# Substitutions in a minibinder against SdhE

The target is SdhE from Rhodobacterales, an assembly factor that helps attach FAD to succinate dehydrogenase.

Target sequence: MGAQNVTELEIAMPQFSPKNAVKPVGESIEIRRKRLKIRAWRRGIKEMDLLIGGYADAHLADMDAAALDEFETLMDEHDQDLLSYATGLKPVPDHLKSMLERVIADADHPSWGLMG

Starting sequence of the 89-residue helical minibinder: PSEEEQLRAIARQIAARVAATGELSRGEFDQVLLVVLELSGSPGRASRIIKVVAMLYMKGRYLDIARILEALLRSPEAAERAAEEIRNR

The two are predicted to dock like this:
């Protein structure tokens, strides 16, 4: 129960940096999906937990390697920036648009995207 | 190999790389969290160890994370003892 509820742990996540530029190696796609589920639910903002973690719960099992790369790249963004993109306060960087739009559309949540 | 065998191999690789380089990437930190969650034997122990590992990561004390991983490879109980000792330094 506690291990499965890692989202209740308060862990400040660093932004993408040179130390974080190298992706982990040596993991099967199944292990990668488990790692990315933890990352999706361990955000700094509860709304981002729900948006990103919800998408992970619904779709991680169906993602191929390219989709996992896109999802991980989206999750490398700081939560404050993701919130600004999702609510329309800041323009979405081109490389994030496709994945973020899919995440928002899946959530159908009024506080995300253009509906604010 | 089984998921446990894969997780143990990942733990060994991370501990060795940290010992050799002094570095732990964010992706490797996420792998450490998964390893602790799956190999600690109980949710309570996993939670206690993860709190220490997260604190160590925030402080850049990566060699101490490697020591906890090495202890975990011996037993869940050893990992918890190592985490408590390291937290108290």

The site centres on a target helix bearing Ile31, Lys34, Arg35, Ile38 and Arg39, along with the preceding loop from Val22 to Ser28. Every structure and outcome here is a computed prediction, and none is a laboratory measurement.

Substitutions are always in the binder, and each mutant is built from and compared with the best design so far.

## Tyr62 to Leu

Changing Tyr62 to Leu is predicted to leave binding about the same. Neither side chain makes steady contact with the target from this loop, which probably explains the indifference. Tyr62 stays.

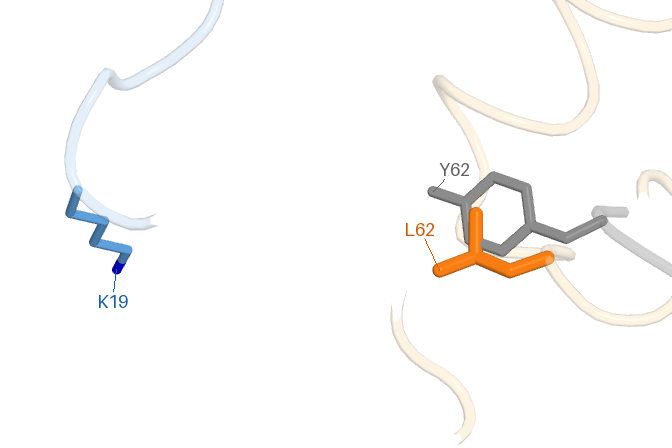
Tyr62 to Leu with target Lys19, showing the old side chain in gray, the new one in orange and the target in blue. Each close-up shows one of several predicted models, with close polar atoms joined by dashes; a bond that most other predictions lack is treated as absent in the text.

## Lys51 to Met

Lys51 to Met, in helix 3, is predicted to weaken binding. The lysine has no steady partner on the target, yet the mutant cannot be placed reliably against it. The contacts do not explain this loss, and the substitution is dropped.

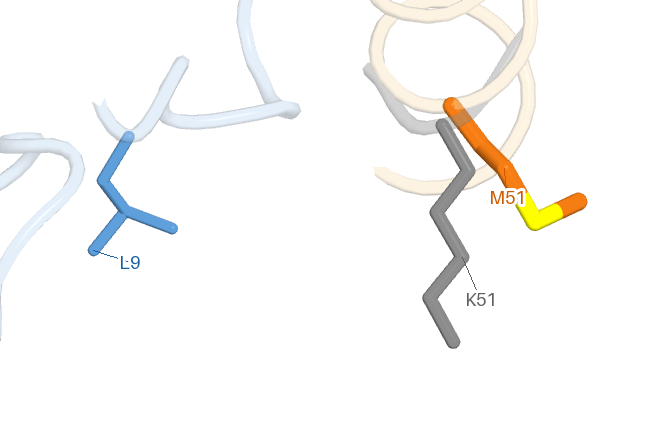
Lys51 to Met, shown with target Leu9.

## Gln6 to Phe, Asp30 to Thr and Leu34 to Ile

Together, Gln6 to Phe, Asp30 to Thr and Leu34 to Ile are predicted to weaken binding greatly. In the starting design, Gln6 on helix 1 hydrogen-bonds to target Ser28 and touches target Ile31. On helix 2, Asp30 forms a salt bridge with target Arg39, while Leu34 rests against target Lys34, Arg35 and Ile38. The mutant has no dependable bound arrangement and is discarded, without revealing which substitution is responsible.

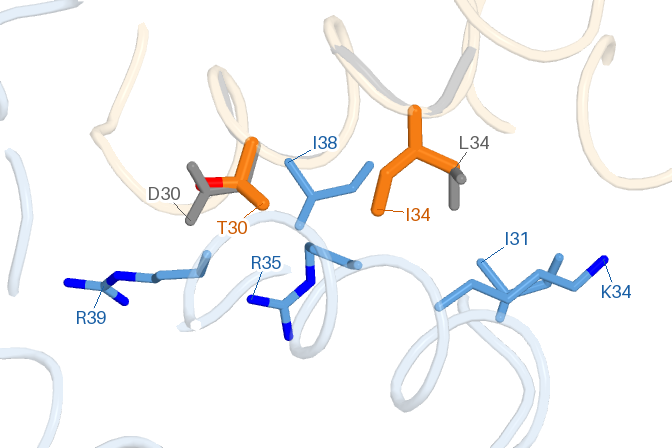
Leu34 to Ile and Asp30 to Thr, overlaid on the earlier pose with target Ile31, Lys34, Arg35, Ile38 and Arg39.

## Asp30 to His

On its own, Asp30 to His is predicted to weaken binding sharply. The aspartate lies against target Arg35 and Arg39, pairing its negative charge with the latter. With histidine, which is larger and mostly neutral, the binder's placement becomes uncertain. This positive patch probably needs an acidic partner, and Asp30 is retained.

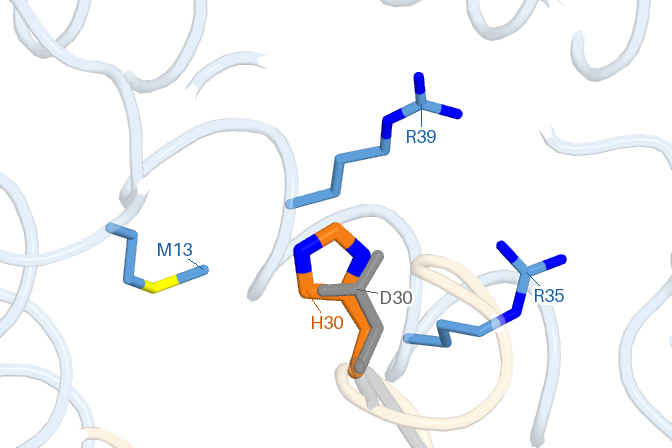
Asp30 to His, shown with target Met13, Arg35 and Arg39.

## Gln31 to Met

Replacing Gln31 with Met in helix 2 is predicted to strengthen binding. The glutamine touches target Pro24 and Arg35 and hydrogen-bonds to target Glu27. Methionine gives up that bond but contacts all three residues and also reaches target Ile31. Binder Ile10 gains contact with target Gly26 and Ile31 as well.

A flexible, nonpolar side chain seems to fill the junction of the target's loop and helix well enough to outweigh the lost hydrogen bond. This mutant becomes the best design so far.

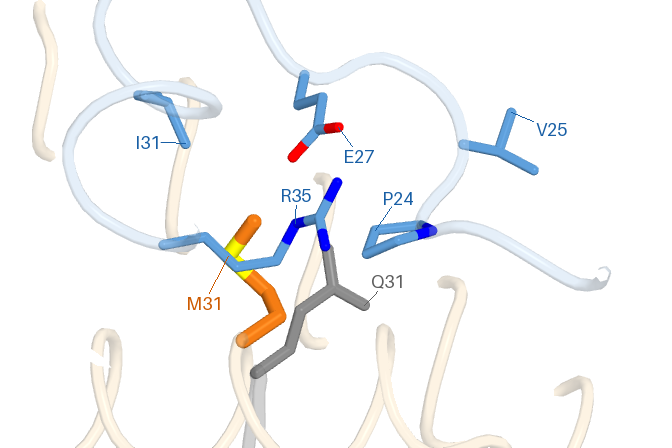
Gln31 to Met, shown with target Pro24, Glu27, Ile31 and Arg35.

## Arg87 to His

Predicted binding is essentially unchanged by Arg87 to His. Neither residue engages the target steadily from this position in helix 5, so there is apparently little to gain or lose. The arginine remains.

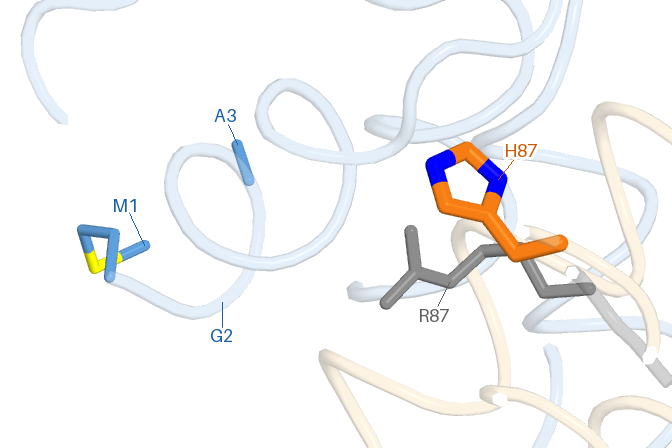
Arg87 to His, shown with target Met1, Gly2 and Ala3.

## Gln6 to Phe

Taken alone, Gln6 to Phe is predicted to weaken binding severely. Glutamine contacts target Ile31 and hydrogen-bonds to target Ser28, whereas the mutant yields no reliable complex. A phenyl ring cannot make that bond, and its bulk may fit poorly where the target's loop enters the helix. Gln6 is kept.

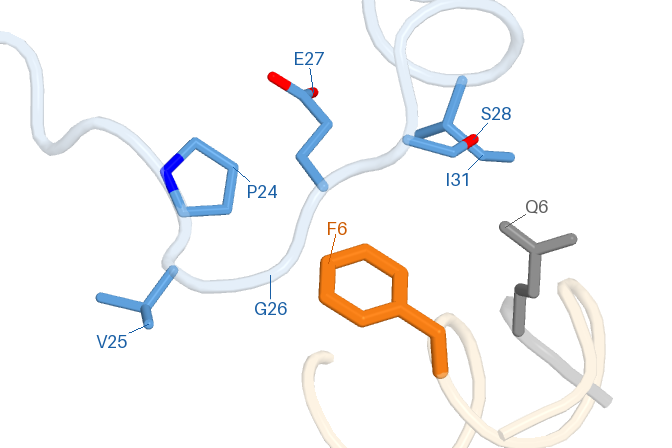
Gln6 to Phe, shown with the target loop from Pro24 to Ser28 and target Ile31.

## Gln13 to Arg

In helix 1, Gln13 to Arg is predicted to strengthen binding. Glutamine only grazes target Val25, but arginine lies against it and hydrogen-bonds to its backbone. Elsewhere, binder Arg26 gains a hydrogen bond to the backbone of target Arg42.

Loops often leave backbone carbonyls exposed, and arginine's extra length probably brings a donor within reach of one. Arg13 joins Met31 in the best design so far.

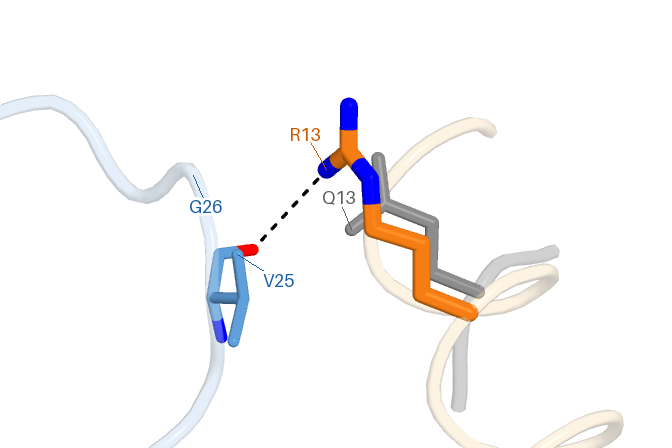
Gln13 to Arg, shown with target Val25 and Gly26.

## Glu3 to Asn

Glu3 to Asn, near the start of helix 1, is predicted to weaken binding. Both side chains touch target Ile31, but the shorter, neutral asparagine loses the salt bridge to target Lys34. Binder Ile10 also loses contact with target Ile31, although binder Leu34 picks up target Arg35. The missing charge pair is the likeliest cause, and Glu3 stays.

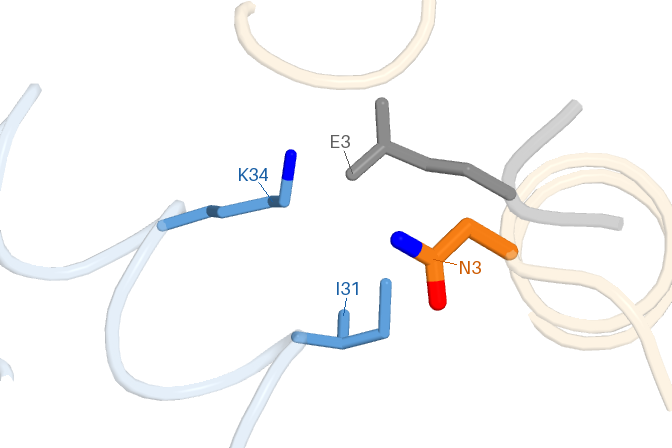
Glu3 to Asn, shown with target Ile31 and Lys34.

## Leu34 to Ile

The single substitution Leu34 to Ile is predicted to weaken binding greatly. In the best design so far, the leucine sits against target Lys34 and Ile38; with isoleucine, no trustworthy placement emerges. The two are equal in size and similarly hydrophobic, so shape is the probable issue: isoleucine branches closer to the backbone and suits a helix less well. Leu34 is retained.

Like Gln6 to Phe, this substitution could by itself account for the earlier triple mutant's result.

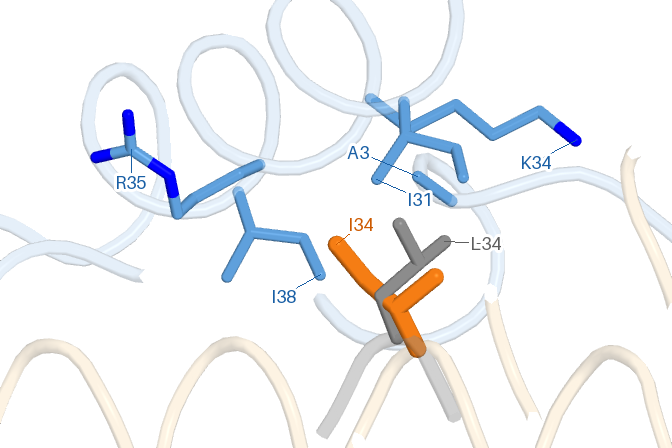
Leu34 to Ile, shown with target Ile31, Lys34, Arg35 and Ile38.

## Leu7 to Met, Ser25 to Phe and Gly41 to Met

Combining Leu7 to Met, Ser25 to Phe and Gly41 to Met is predicted to weaken binding. Met7 preserves the helix 1 contact with target Ile31, and loop position 41 has no steady contact either way. In another binder loop, Ser25 touches target Asn20 and Val22 and hydrogen-bonds to the Val22 backbone. Phe25 touches target Lys19 and Val22 without that bond.

Binder Gln6 and Arg26 lose their hydrogen bonds to target Ser28 and Arg42, and binder Leu33 parts from Arg42, although Leu34 and Leu37 gain contacts on the target helix. Losing the serine's hydroxyl is a plausible cause, but it is not tested alone. None of the three is kept.

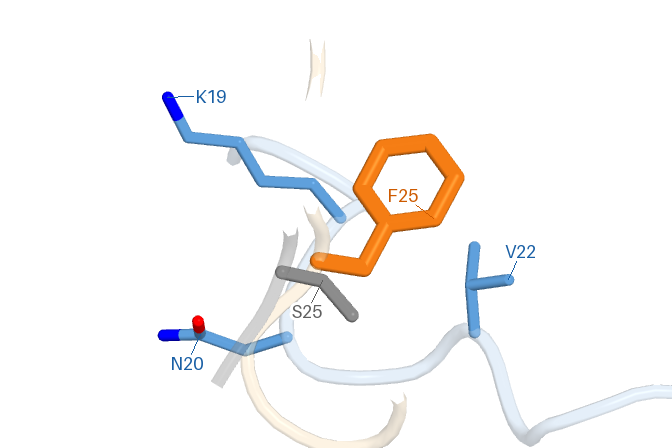
Ser25 to Phe, shown with target Lys19, Asn20 and Val22.

## Leu7 to Gln, Ile10 to Val and Leu37 to Pro

Leu7 to Gln, Ile10 to Val and Leu37 to Pro are jointly predicted to weaken binding by a wide margin. Beforehand, Leu7 touches target Ile31, Ile10 meets target Gly26, Glu27 and Ile31, and Leu37 contacts target Gly2 and Val6. The mutant's position on the target is unresolved. Glutamine adds polarity to a hydrophobic contact, valine shortens the reach from helix 1, and proline may distort helix 2. Any of these could contribute, and all are dropped.

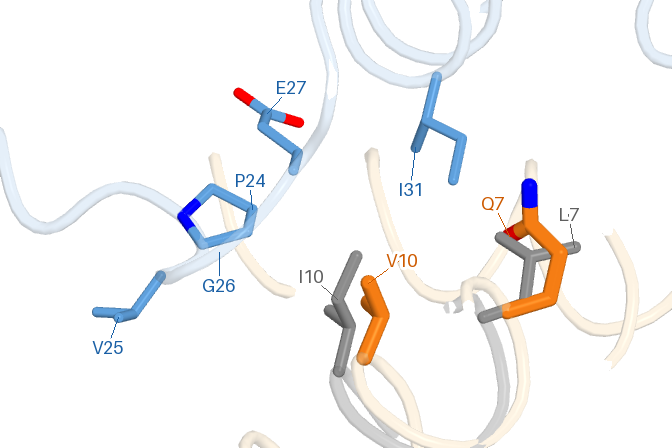
Ile10 to Val and Leu7 to Gln, overlaid on the earlier pose with target Pro24 through Glu27 and Ile31.

## Glu3 to Trp, Ile10 to Tyr and Pro43 to Tyr

Introducing Glu3 to Trp, Ile10 to Tyr and Pro43 to Tyr is predicted to weaken binding sharply. No reliable complex is modelled. Tryptophan removes the charge that pairs with target Lys34, and Tyr10 may crowd target Gly26, Glu27 and Ile31. Pro43, in helix 3, has no steady contact to lose but could matter to the fold. These effects cannot be separated, and the mutant is set aside.

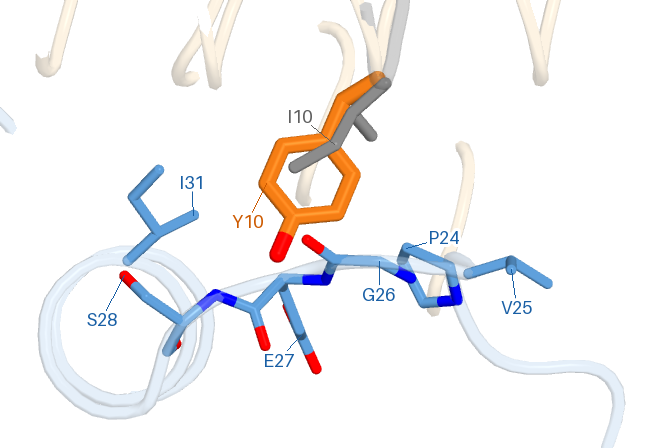
Ile10 to Tyr, overlaid on the earlier pose with target Pro24 through Ser28 and Ile31.

## Lys51 to Glu, Met55 to Phe and Met58 to Lys

As a group, Lys51 to Glu, Met55 to Phe and Met58 to Lys are predicted to strengthen binding. All lie in helix 3, where Met58 is the only one of the three to contact the target steadily, at Pro14. None of the new residues does so. Binder Leu34 gains target Arg35 and binder Leu37 gains target Ile38, while Gln6 loses its hydrogen bond to target Ser28, suggesting that this bond is dispensable.

The benefit may be indirect, through the seating of helix 2, but the contacts single out no one substitution. All three enter the best design so far.

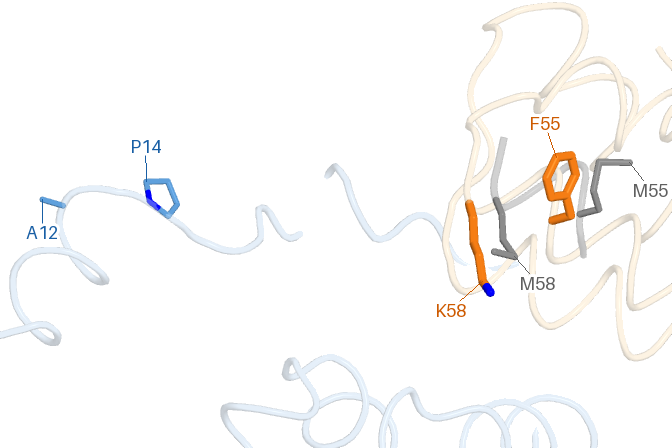
Met58 to Lys and Met55 to Phe, shown with target Ala12 and Pro14.

## Leu33 to Trp

With Leu33 to Trp in helix 2, binding is predicted to stay much as it is. Both residues contact target Ile38 and Arg42, and binder Leu37 loses its contact with Ile38 in the mutant. The larger ring appears to be accommodated without net benefit, so Leu33 remains.

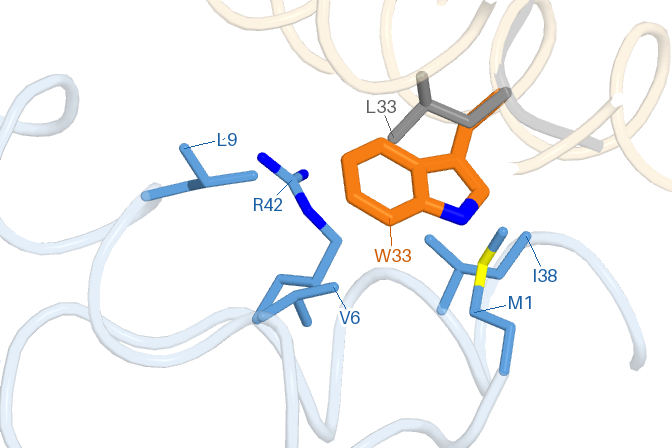
Leu33 to Trp, with the earlier binder overlaid on the new pose and target Val6, Leu9, Ile38 and Arg42 shown.

## Arg17 to Glu, Asp30 to Ser and Leu34 to Ala

The combination of Arg17 to Glu, Asp30 to Ser and Leu34 to Ala is predicted to weaken binding severely. Arg17 on helix 1 originally touches target Val22, Asp30 pairs with target Arg39, and Leu34 nestles among target Lys34, Arg35 and Ile38. The mutant cannot be positioned with confidence and is discarded. Losing the acid and most of the leucine side chain would fit the earlier results at those positions, while the effect of reversing the charge at position 17 is unknown.

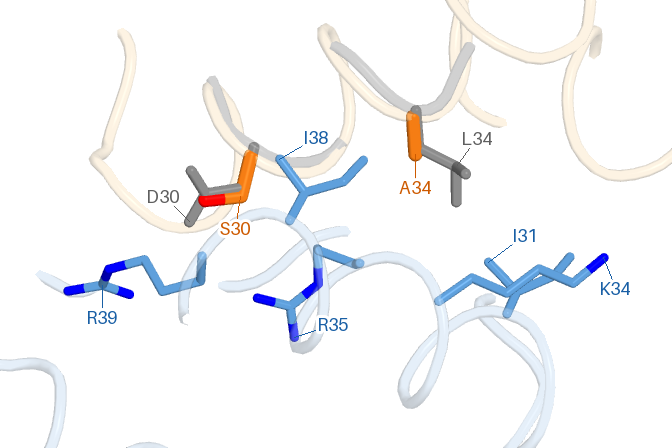
Leu34 to Ala and Asp30 to Ser, overlaid on the earlier pose with target Ile31, Lys34, Arg35, Ile38 and Arg39.

## The final design

The best design overall carries Gln13 to Arg, Gln31 to Met, Lys51 to Glu, Met55 to Phe and Met58 to Lys. It is predicted to bind far more strongly than the starting design, with a confidently modelled interface.

Final sequence: PSEEEQLRAIARRIAARVAATGELSRGEFDMVLLVVLELSGSPGRASRIIEVVAFLYKKGRYLDIARILEALLRSPEAAERAAEEIRNR

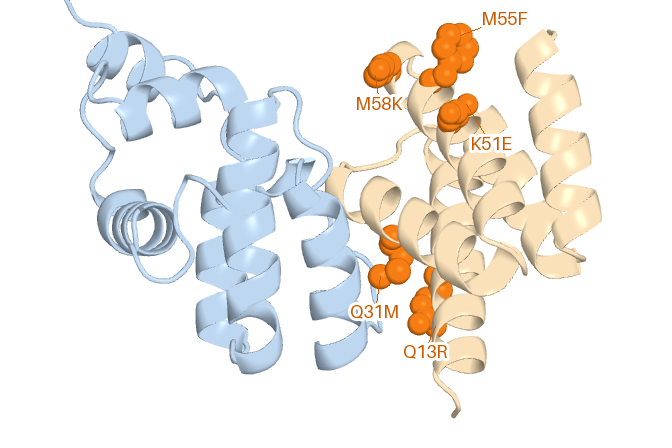
The final complex, with the target in pale blue, the binder in pale orange and side chains that differ from the start as orange spheres.

## What this target wants from a binder

The predictions favor a hydrophobic face on binder helices 1 and 2. Leu7, Ile10 and a flexible Met31 gather around target Ile31, while Leu33, Leu34 and Leu37 cover target Ile38. Acidic residues flank this face, with Glu3 pairing with target Lys34 and Asp30 with target Arg39. Along the target loop, the favored side chains hydrogen-bond to backbone: a long Arg13 for target Val25 and, less certainly, a small Ser25 for target Val22.

The predictions argue against removing either acid, putting a bulky ring in place of Gln6, or exchanging Leu34 even for isoleucine. Bulk at position 10 and proline in helix 2 are also suspect, though seen only in combinations. The substitutions tried at positions 33, 62 and 87 make little difference, whereas changes in helix 3 can move predicted binding either way without adding a direct contact.